User: The target is a thiol-disulfide isomerase-like thioredoxin from Paenibacillus.

Target sequence: MSVVELTSIEEIDSFIEINPLSMLYVSQEDCNVCHAIYPKLKTMLKLYPKLALARVNASQVEEITGRFLIFSVPTILIFLDGREYLREGRFVQFEQLKKQLQLLSDEV

Starting nanobody, numbered sequentially: DVQLVESGGGLVQPGGSLRLSCAASGRGFSSAILGWFRQAPGKEREFVVAINWAEETLDAVSLEGRFTISRDNAKNTVYLQINSLRPEDTAVYYCASPGRVYDRSRRLPRWETYWGQGTLVTVSS

Co-folded model of the target and the binder:
Amino acid sequence: MSVVELTSIEEIDSFIEINPLSMLYVSQEDCNVCHAIYPKLKTMLKLYPKLALARVNASQVEEITGRFLIFSVPTILIFLDGREYLREGRFVQFEQLKKQLQLLSDEV
Amino acid sequence: DVQLVESGGGLVQPGGSLRLSCAASGRGFSSAILGWFRQAPGKEREFVVAINWAEETLDAVSLEGRFTISRDNAKNTVYLQINSLRPEDTAVYYCASPGRVYDRSRRLPRWETYWGQGTLVTVSS
């Protein structure tokens, strides 16, 4: 699965609208926790083929923090039919995230 | 479920200061994120500043730090201090907060943003 990089608010809003189930992974380059979490997240998401994954560099798209009220990176946002259902920060509990993703995938 | 009521708007001279209040009712204020947005005539609503439960703040980069948010959990109130007011700050200022709603059709909780009705700030030239 190739990863989509989104570089503007317009691309982000379009991505959320077009994909029934989507995840935004919000990070920045100088974030060690972001680099540690992303490979684990990407491997886990192979179990959920209906979920579209995109990355956003918060240093490149500075408006994302106000658009979604993001106070820190990494932040994981999950949308179903254009509406936000889940958000997680750097202390993500992967087993709980898996349970939530299964519930959301069953709705698609 | 959550009600937000802004107050404190009015007419102010350039260079002046103004303090807006947002009184919140409903559950979970002390754990909530609250923010201020504004909408000038003929423009889209834009983000101003937000604060989370740990009193960490987000500021819109373009506003040069003239806008300060604070919260008082005992009064369930968020404040917006606006300094060095300029005519371009004229707008309706909205308080907003994300909250959980139950999606009955999907039987899942989701997030929804609650908005106040707004308070008008006019900066006379």
């Amino acid at each position: 699965m190739s990863v989509v990089e989104l570089t503007s608010i317009e691309e982000i809003d379009s991505f959320i609208e077009i994909n029934p189930l989507s995840m935004l992974y919000v990070s920045q380059e100088d974030c060690n926790v972001c680099h540690a979490i992303y490979p684990k997240l990407k491997t886990m998401l192979k179990l959920y083929p209906k979920l579209a994954l995109a990355r956003v560099n918060a240093s490149q798209v500075e408006e994302i923090t106000g658009r979604f009220l993001i106070f820190s990176v990494p932040t994981i946002l999950i949308f179903l039919d254009g509406r936000e259902y889940l958000r997680e920060g750097r202390f993500v509990q992967f087993e709980q995230l898996k349970k939530q993703l299964q519930l959301l995938s069953d709705e698609v | 479920d959550v009600q937000l009521v802004e107050s404190g708007g009015g007419l102010v001279q350039p260079g002046g200061s103004l303090r807006l209040s947002c009184a919140a009712s409903g559950r979970g204020f002390s754990s909530a994120i609250l923010g201020w947005f504004r909408q000038a005539p003929g423009k889209e609503r834009e983000f101003v500043v937000a604060i989370n439960w740990a009193e960490e703040t987000l500021d819109a980069v373009s506003l040069e730090g003239r806008f300060t948010i604070s919260r008082d959990n005992a009064k369930n109130t968020v404040y917006l201090q606006i300094n060095s007011l300029r005519p371009e700050d004229t707008a309706v200022y909205y308080c907003a907060s994300p909250g959980r709603v139950y999606d009955r059709s999907r039987r899942l909780p989701r997030w929804e943003t609650y908005w106040g009705q707004g308070t008008l700030v006019t900066v006379s030239s």

Advisor: All structures and binding effects here are computed, not measured.

User: The first candidate swaps the binder's glutamate 56 to tyrosine. Glu56, in CDR2, only grazes the target's Phe71. What happens?

Advisor: Predicted binding is about the same, so the starting design remains the running best. Tyrosine also just grazes Phe71, and its ring appears to find no useful surface.

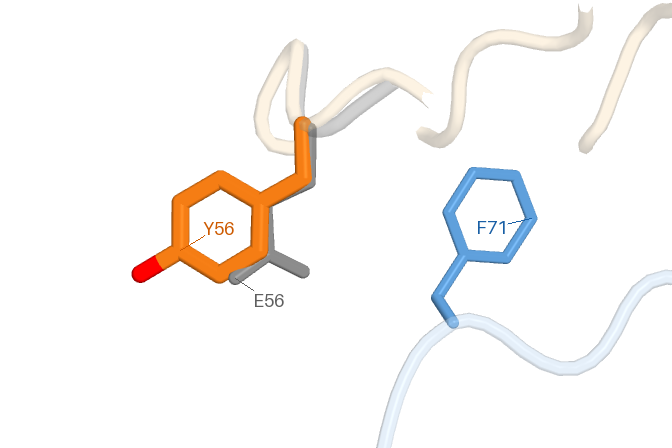
Glutamate 56 to tyrosine beside the target's Phe71, with the old side chain gray, the new one orange and target residues blue. In every panel, a dashed line is a polar contact in that particular model; the description keeps to bonds found in a majority of the models.

User: What about aspartate 103 to asparagine? This CDR3 residue hydrogen-bonds to the target's Tyr85.

Advisor: The candidate underperforms in silico and is dropped. Asn103 holds no lasting contact, and the binder's Leu108 also leaves Tyr85, though contacts form elsewhere. The two side chains are similar in shape, so the charged carboxylate is probably the better partner for the tyrosine hydroxyl.

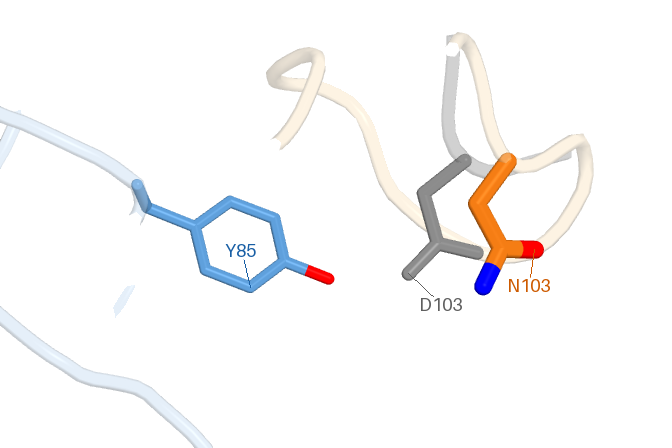
Aspartate 103 to asparagine, with the target's Tyr85.

User: Suppose glutamate 56 to phenylalanine comes with arginine 110 to tryptophan. Glu56 skims the target's Phe71, while Arg110, in CDR3, lies against the target's Tyr85 and the like-charged Arg83.

Advisor: The pair is expected to hurt badly and is discarded. No reliable binding arrangement emerges, so there are no contacts to read. Since tyrosine is tolerated at 56, the bulky tryptophan is the likelier culprit, but it is not tested alone.

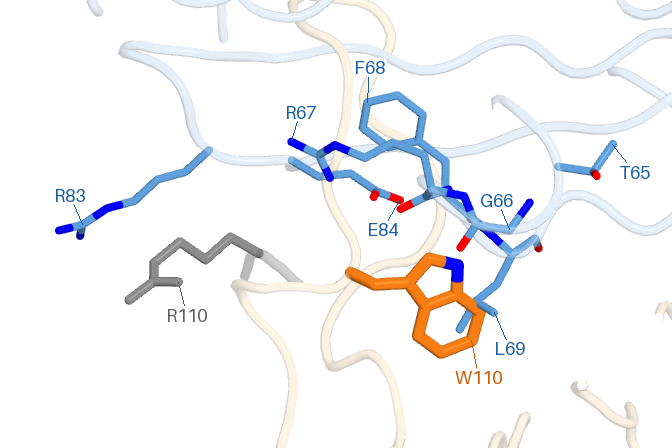
Arginine 110 to tryptophan, laid onto the earlier design's pose, with target residues including Leu69, Arg83 and Glu84.

User: And serine 105 to arginine, at a CDR3 position with no stable hold on the target?

Advisor: This one outperforms in silico and becomes the running best. Arg105 has no stable hold either, so contacts do not explain the gain. An effect on loop shape or overall charge is possible.

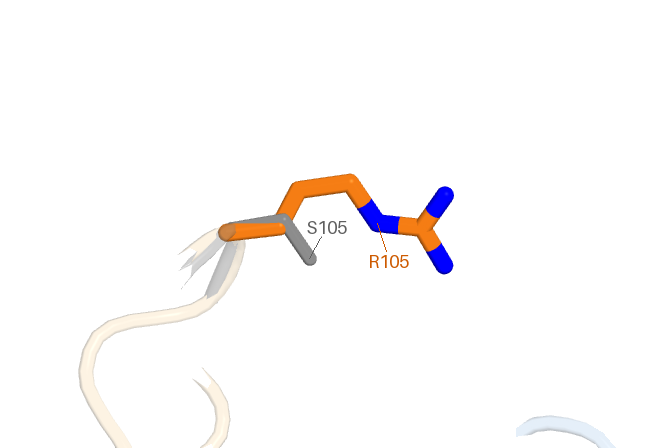
Serine 105 to arginine, with no target residue near enough to draw.

User: How do alanine 50 to valine and arginine 110 to serine fare together? Ala50, in CDR2, brushes the target's Leu69 and Phe71, and Arg110 rests on its Arg83 and Tyr85.

Advisor: They underperform by a wide margin in silico, and neither is kept. The complex cannot be placed with confidence. Serine may give up needed packing, or valine may crowd its surroundings; the pair cannot separate these.

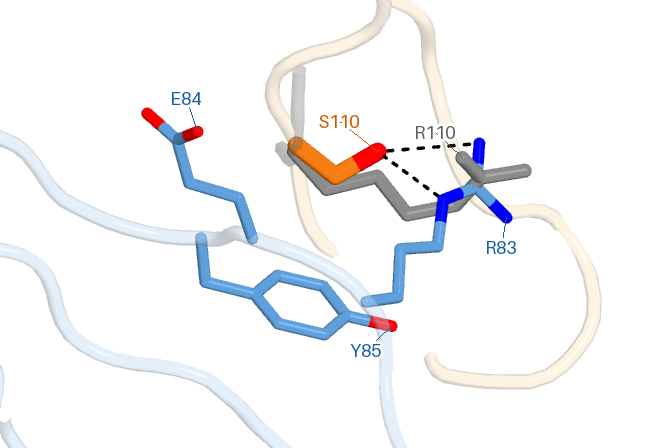
Arginine 110 to serine, with the target's Arg83, Glu84 and Tyr85.

User: Next is isoleucine 51 to tyrosine with proline 98 to glutamate. Ile51, in CDR2, hardly reaches the target's Phe71, and Pro98, in CDR3, sits against its Leu69.

Advisor: These swaps are expected to hurt severely, so the running best stands. The prediction settles on no dependable arrangement. A charge beside the nonpolar Leu69 could be costly, as could a large ring at 51, which usually faces a nanobody's core.

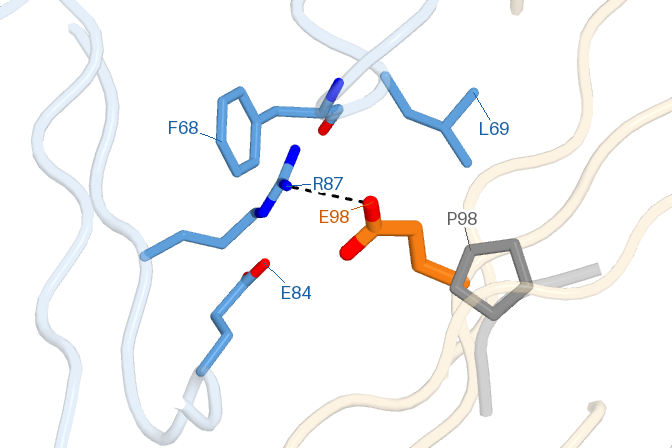
Proline 98 to glutamate, with the target's Phe68, Leu69, Glu84 and Arg87.

User: What does tryptophan 111 to tyrosine do? In CDR3, Trp111 leans on the target's Glu84, and their backbones share a hydrogen bond.

Advisor: It makes little difference in silico, so tryptophan stays. Tyrosine keeps both Glu84 contacts and also reaches the target's Tyr85, Leu86 and Arg87, while the binder's Arg100 loses its bond to the Tyr85 backbone. Either ring seems able to support the backbone pairing.

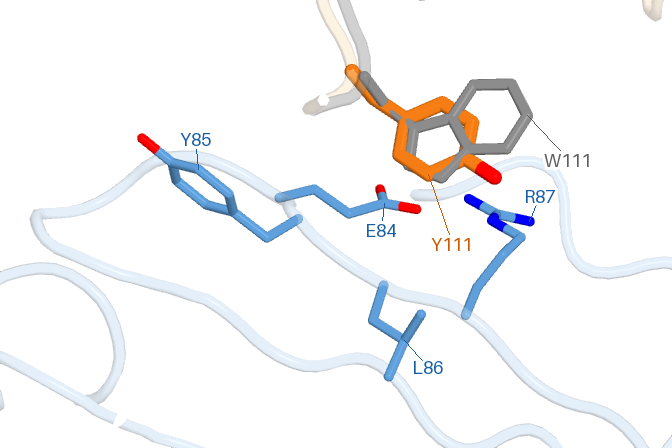
Tryptophan 111 to tyrosine, with the target's Glu84, Tyr85, Leu86 and Arg87.

User: Consider proline 98 to isoleucine plus arginine 100 to leucine, both in CDR3. Pro98 contacts the target's Leu69, and Arg100 hydrogen-bonds to the backbone of its Tyr85.

Advisor: Together they are expected to help, and both enter the running best. Ile98 stays against Leu69, while Leu100 makes no persistent contact. The binder's Ile33 now meets the target's Arg87, and its Arg106 meets Tyr85. Better nonpolar packing may outweigh the lost hydrogen bond, though neither swap can take the credit alone.

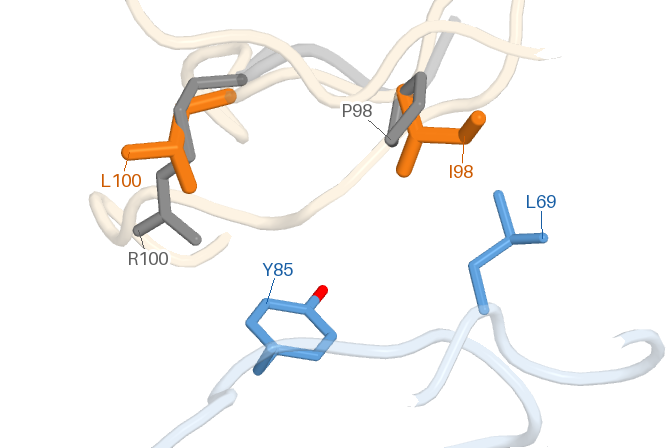
Proline 98 to isoleucine and arginine 100 to leucine, with the target's Leu69 and Tyr85.

User: What of isoleucine 51 to valine and leucine 108 to valine? Ile51 brushes the target's Phe71, while Leu108, in CDR3, nestles against its Tyr85, Leu103 and Leu104.

Advisor: The candidate holds level in silico and is not adopted. Val51 still brushes Phe71, and Val108 keeps Tyr85 and Leu103 but lets go of Leu104. The binder's Arg106 also loses a salt bridge to the target's Glu107. Both lost contacts may be peripheral.

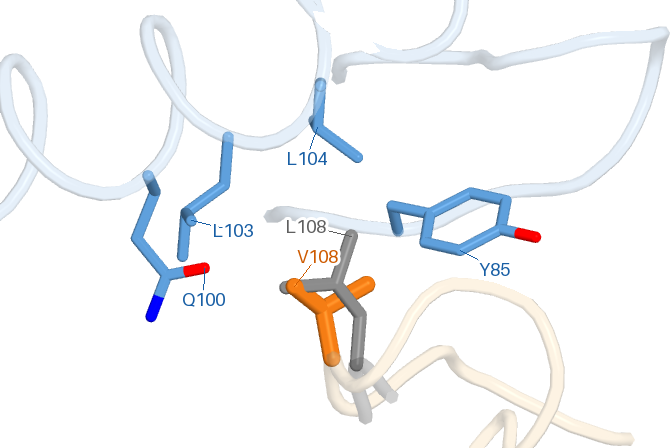
Leucine 108 to valine, with the target's Tyr85, Gln100, Leu103 and Leu104.

User: Take aspartate 103 to phenylalanine with arginine 110 to tyrosine. Asp103 touches and hydrogen-bonds to the target's Tyr85, and Arg110 lies along its Arg83 and Tyr85.

Advisor: The combination is expected to hurt and is set aside. Tyr110 keeps the packing and adds a hydrogen bond to Arg83, but Phe103 disengages. The binder's Arg106 also loses the target's Leu80, Asp81 and its packing against Tyr85. Given the asparagine result, removing Asp103 is a plausible cause.

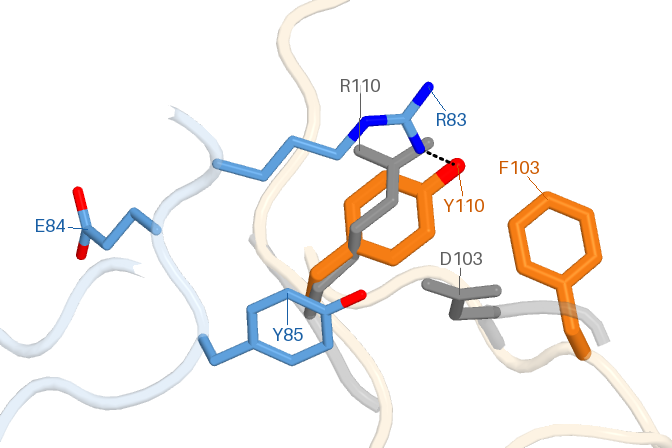
Arginine 110 to tyrosine and aspartate 103 to phenylalanine, with the target's Arg83, Glu84 and Tyr85.

User: How about glutamate 55 to glycine and isoleucine 98 to leucine? Glu55, in CDR2, has no regular target partner, and Ile98 contacts the target's Leu69.

Advisor: The pair outperforms in silico, giving a new running best. Gly55 has no partner either, Leu98 still meets Leu69, and the binder's Leu108 slips off the target's Leu104. Contacts offer no clear explanation. Leucine might fit better, or glycine might ease the CDR2 turn.

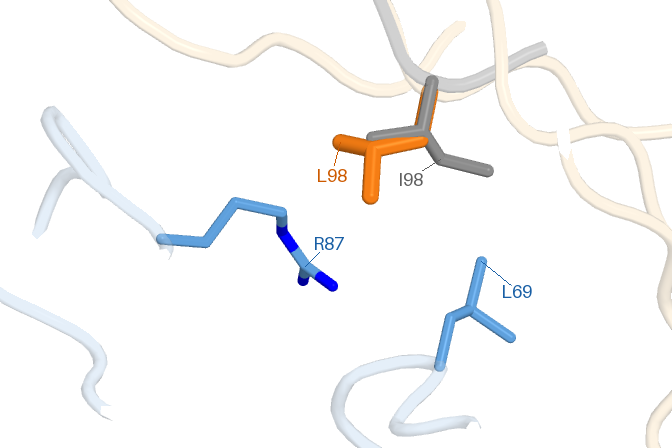
Isoleucine 98 to leucine, with the target's Leu69 and Arg87.

User: What if arginine 110 to leucine is the only swap? Arg110 presses against the target's Tyr85 and Arg83, putting two positive charges close together.

Advisor: The computed result is essentially a tie, and arginine stays. Leucine packs against both residues, and the binder's Glu112 gains a salt bridge to Arg83, but its Arg106 and Trp111 lose packing with Tyr85. Relief from repulsion may be offset by those losses. The positive charge itself appears dispensable.

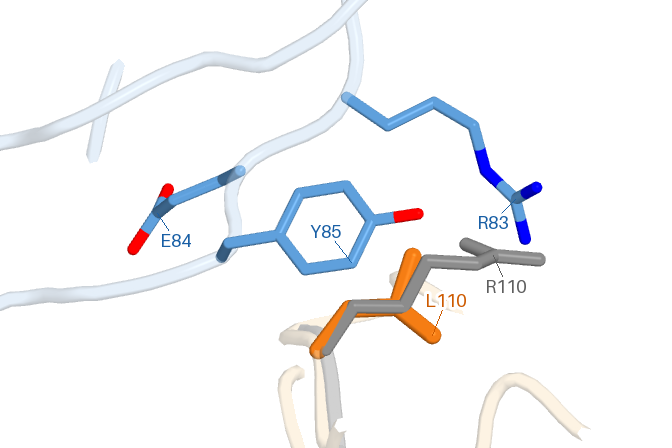
Arginine 110 to leucine, with the target's Arg83, Glu84 and Tyr85.

User: Now alanine 50 to tryptophan with arginine 106 to isoleucine. Ala50 skims the target's Leu69 and Phe71. Arg106, in CDR3, lies against the target's Leu80, Tyr85 and Glu107, forms salt bridges with Asp81 and Glu107, and hydrogen-bonds to Tyr85.

Advisor: This candidate underperforms heavily in silico and goes no further. Trp50 contacts Leu69 and hydrogen-bonds to the target's Gly66 backbone, but the binder's Phe47 and Leu58 lose Leu69. Ile106 retains only packing with Tyr85 and Glu107. Crowding at one site and lost charge pairing at the other could both contribute.

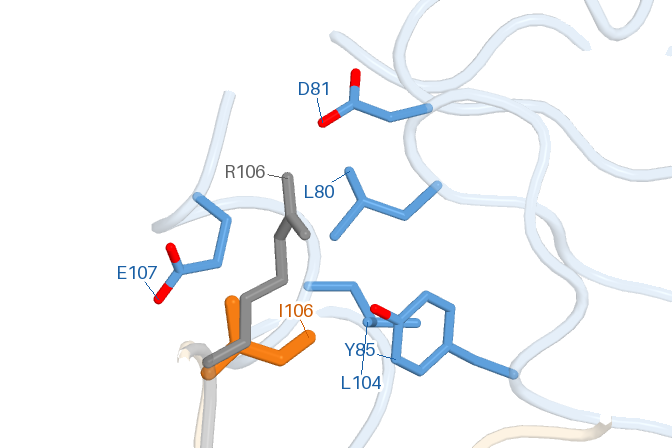
Arginine 106 to isoleucine, with the target's Leu80, Asp81, Tyr85, Leu104 and Glu107.

User: And asparagine 52 to arginine, where the CDR2 asparagine rests on the target's Phe71?

Advisor: That swap is expected to hurt, so Asn52 stays. Arginine still contacts Phe71, and the binder's Glu56 now does too, so lost contacts are not the explanation. A compact side chain may simply fit better beside the ring.

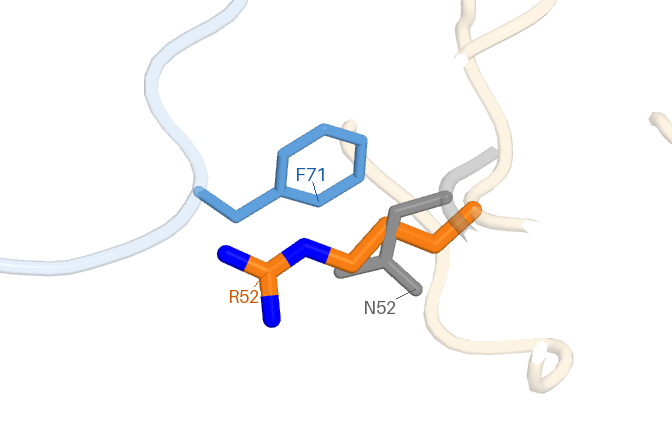
Asparagine 52 to arginine, with the target's Phe71.

User: What comes of asparagine 52 to tyrosine plus arginine 110 to isoleucine? Asn52 meets the target's Phe71, and Arg110 its Arg83 and Tyr85.

Advisor: In silico, the running best outperforms this candidate and is retained. Both new residues keep those partners, and the binder's Glu112 pairs with Arg83. However, its Leu58 loses the target's Leu69, and its Arg106 loses packing with Tyr85. Bulk at 52 is a suspect, though isoleucine's branched shape could also matter.

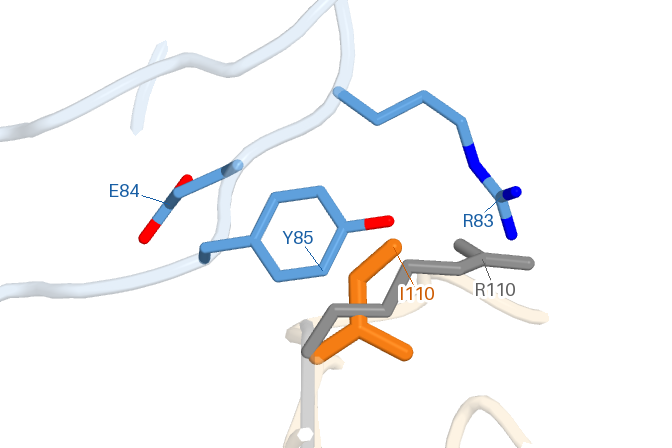
Arginine 110 to isoleucine, with the target's Arg83, Glu84 and Tyr85.

User: What about arginine 106 to lysine? Arg106 bridges to the target's Asp81 and Glu107, hydrogen-bonds to Tyr85 and reaches Leu80.

Advisor: Predicted binding hardly moves, and arginine is kept. Lysine preserves the Asp81 salt bridge and the packing with Leu80, Tyr85 and Glu107, while giving up the other polar bonds. A long, positive side chain that reaches Asp81 seems sufficient.

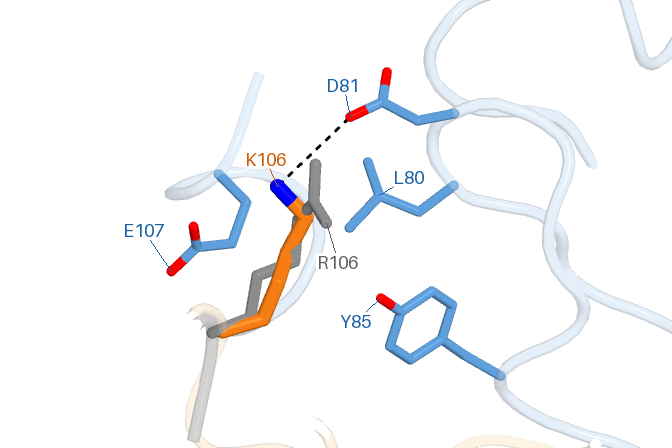
Arginine 106 to lysine, with the target's Leu80, Asp81, Tyr85 and Glu107.

User: Suppose asparagine 52 to methionine joins threonine 57 to aspartate. In CDR2, Asn52 lies against the target's Phe71, and Thr57 just brushes it.

Advisor: They are expected to hurt greatly, and both are rejected. Neither new residue holds on to the target. The binder's framework Phe37 takes up the target's Thr65, Gly66 and Leu69, while its Phe47 loses Gly66 and Leu69 and its Leu58 loses Thr65. This suggests that the binder shifts across the patch, although either swap could be responsible.

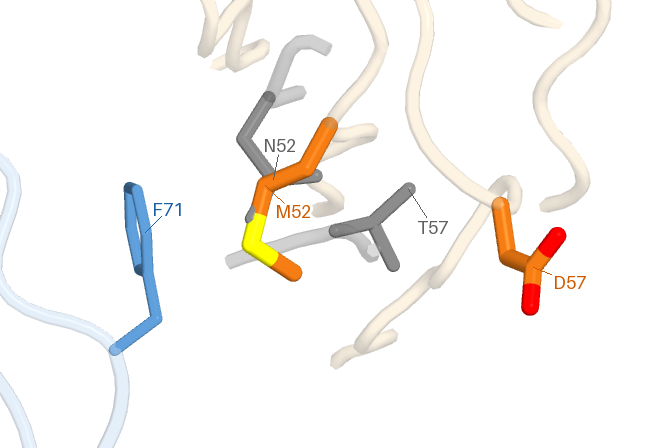
Asparagine 52 to methionine and threonine 57 to aspartate, with the target's Phe71.

User: And leucine 98 to proline, which restores the starting residue? Leu98 sits against the target's Leu69.

Advisor: It underperforms sharply in silico, so leucine stays. Proline now scarcely reaches Leu69, and the binder's Arg106 and Trp111 lose packing with the target's Tyr85 and Arg87, respectively. This lone swap shows that position 98 matters in the model, probably because leucine reaches farther and constrains the backbone less.

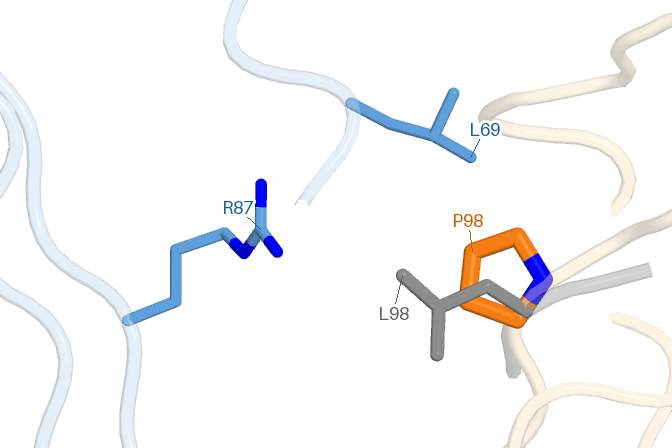
Leucine 98 to proline, with the target's Leu69 and Arg87.

User: Which design comes out best overall?

Advisor: The one carrying glutamate 55 to glycine, proline 98 to leucine, arginine 100 to leucine and serine 105 to arginine. It far outperforms the start in silico, with a confidently predicted interface.

Its sequence: DVQLVESGGGLVQPGGSLRLSCAASGRGFSSAILGWFRQAPGKEREFVVAINWAGETLDAVSLEGRFTISRDNAKNTVYLQINSLRPEDTAVYYCASLGLVYDRRRRLPRWETYWGQGTLVTVSS

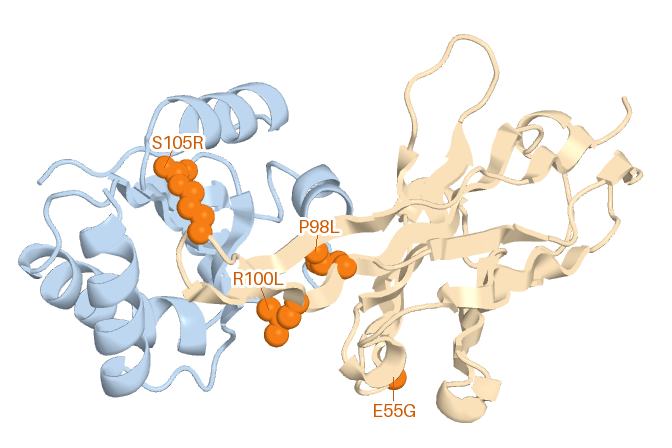
The final complex, with the target pale blue, the binder pale orange and side chains that differ from the start as orange spheres.

User: What does this target want from a binder?

Advisor: The predictions favor covering two areas. The target's Leu69 and Phe71 take nonpolar packing from the binder's Ile33, Phe47, Leu58 and Leu98, with a compact Asn52 beside Phe71.

Around the target's Tyr85, they favor aspartate at binder position 103 for a hydrogen bond, and arginine or lysine at 106 to reach the target's Asp81. Leucine or valine suits 108, arginine or leucine suits 110, and tryptophan or tyrosine at 111 supports backbone pairing with the target's Glu84. Gly55, Leu100 and Arg105 come with predicted gains but make no lasting contact.

The predictions argue against proline at 98, arginine at 52 and replacing Asp103. Larger residues at 50, other long or bulky ones at 52, glutamate at 98, isoleucine at 106, and tryptophan or serine at 110 also look risky, though they appear only in paired swaps.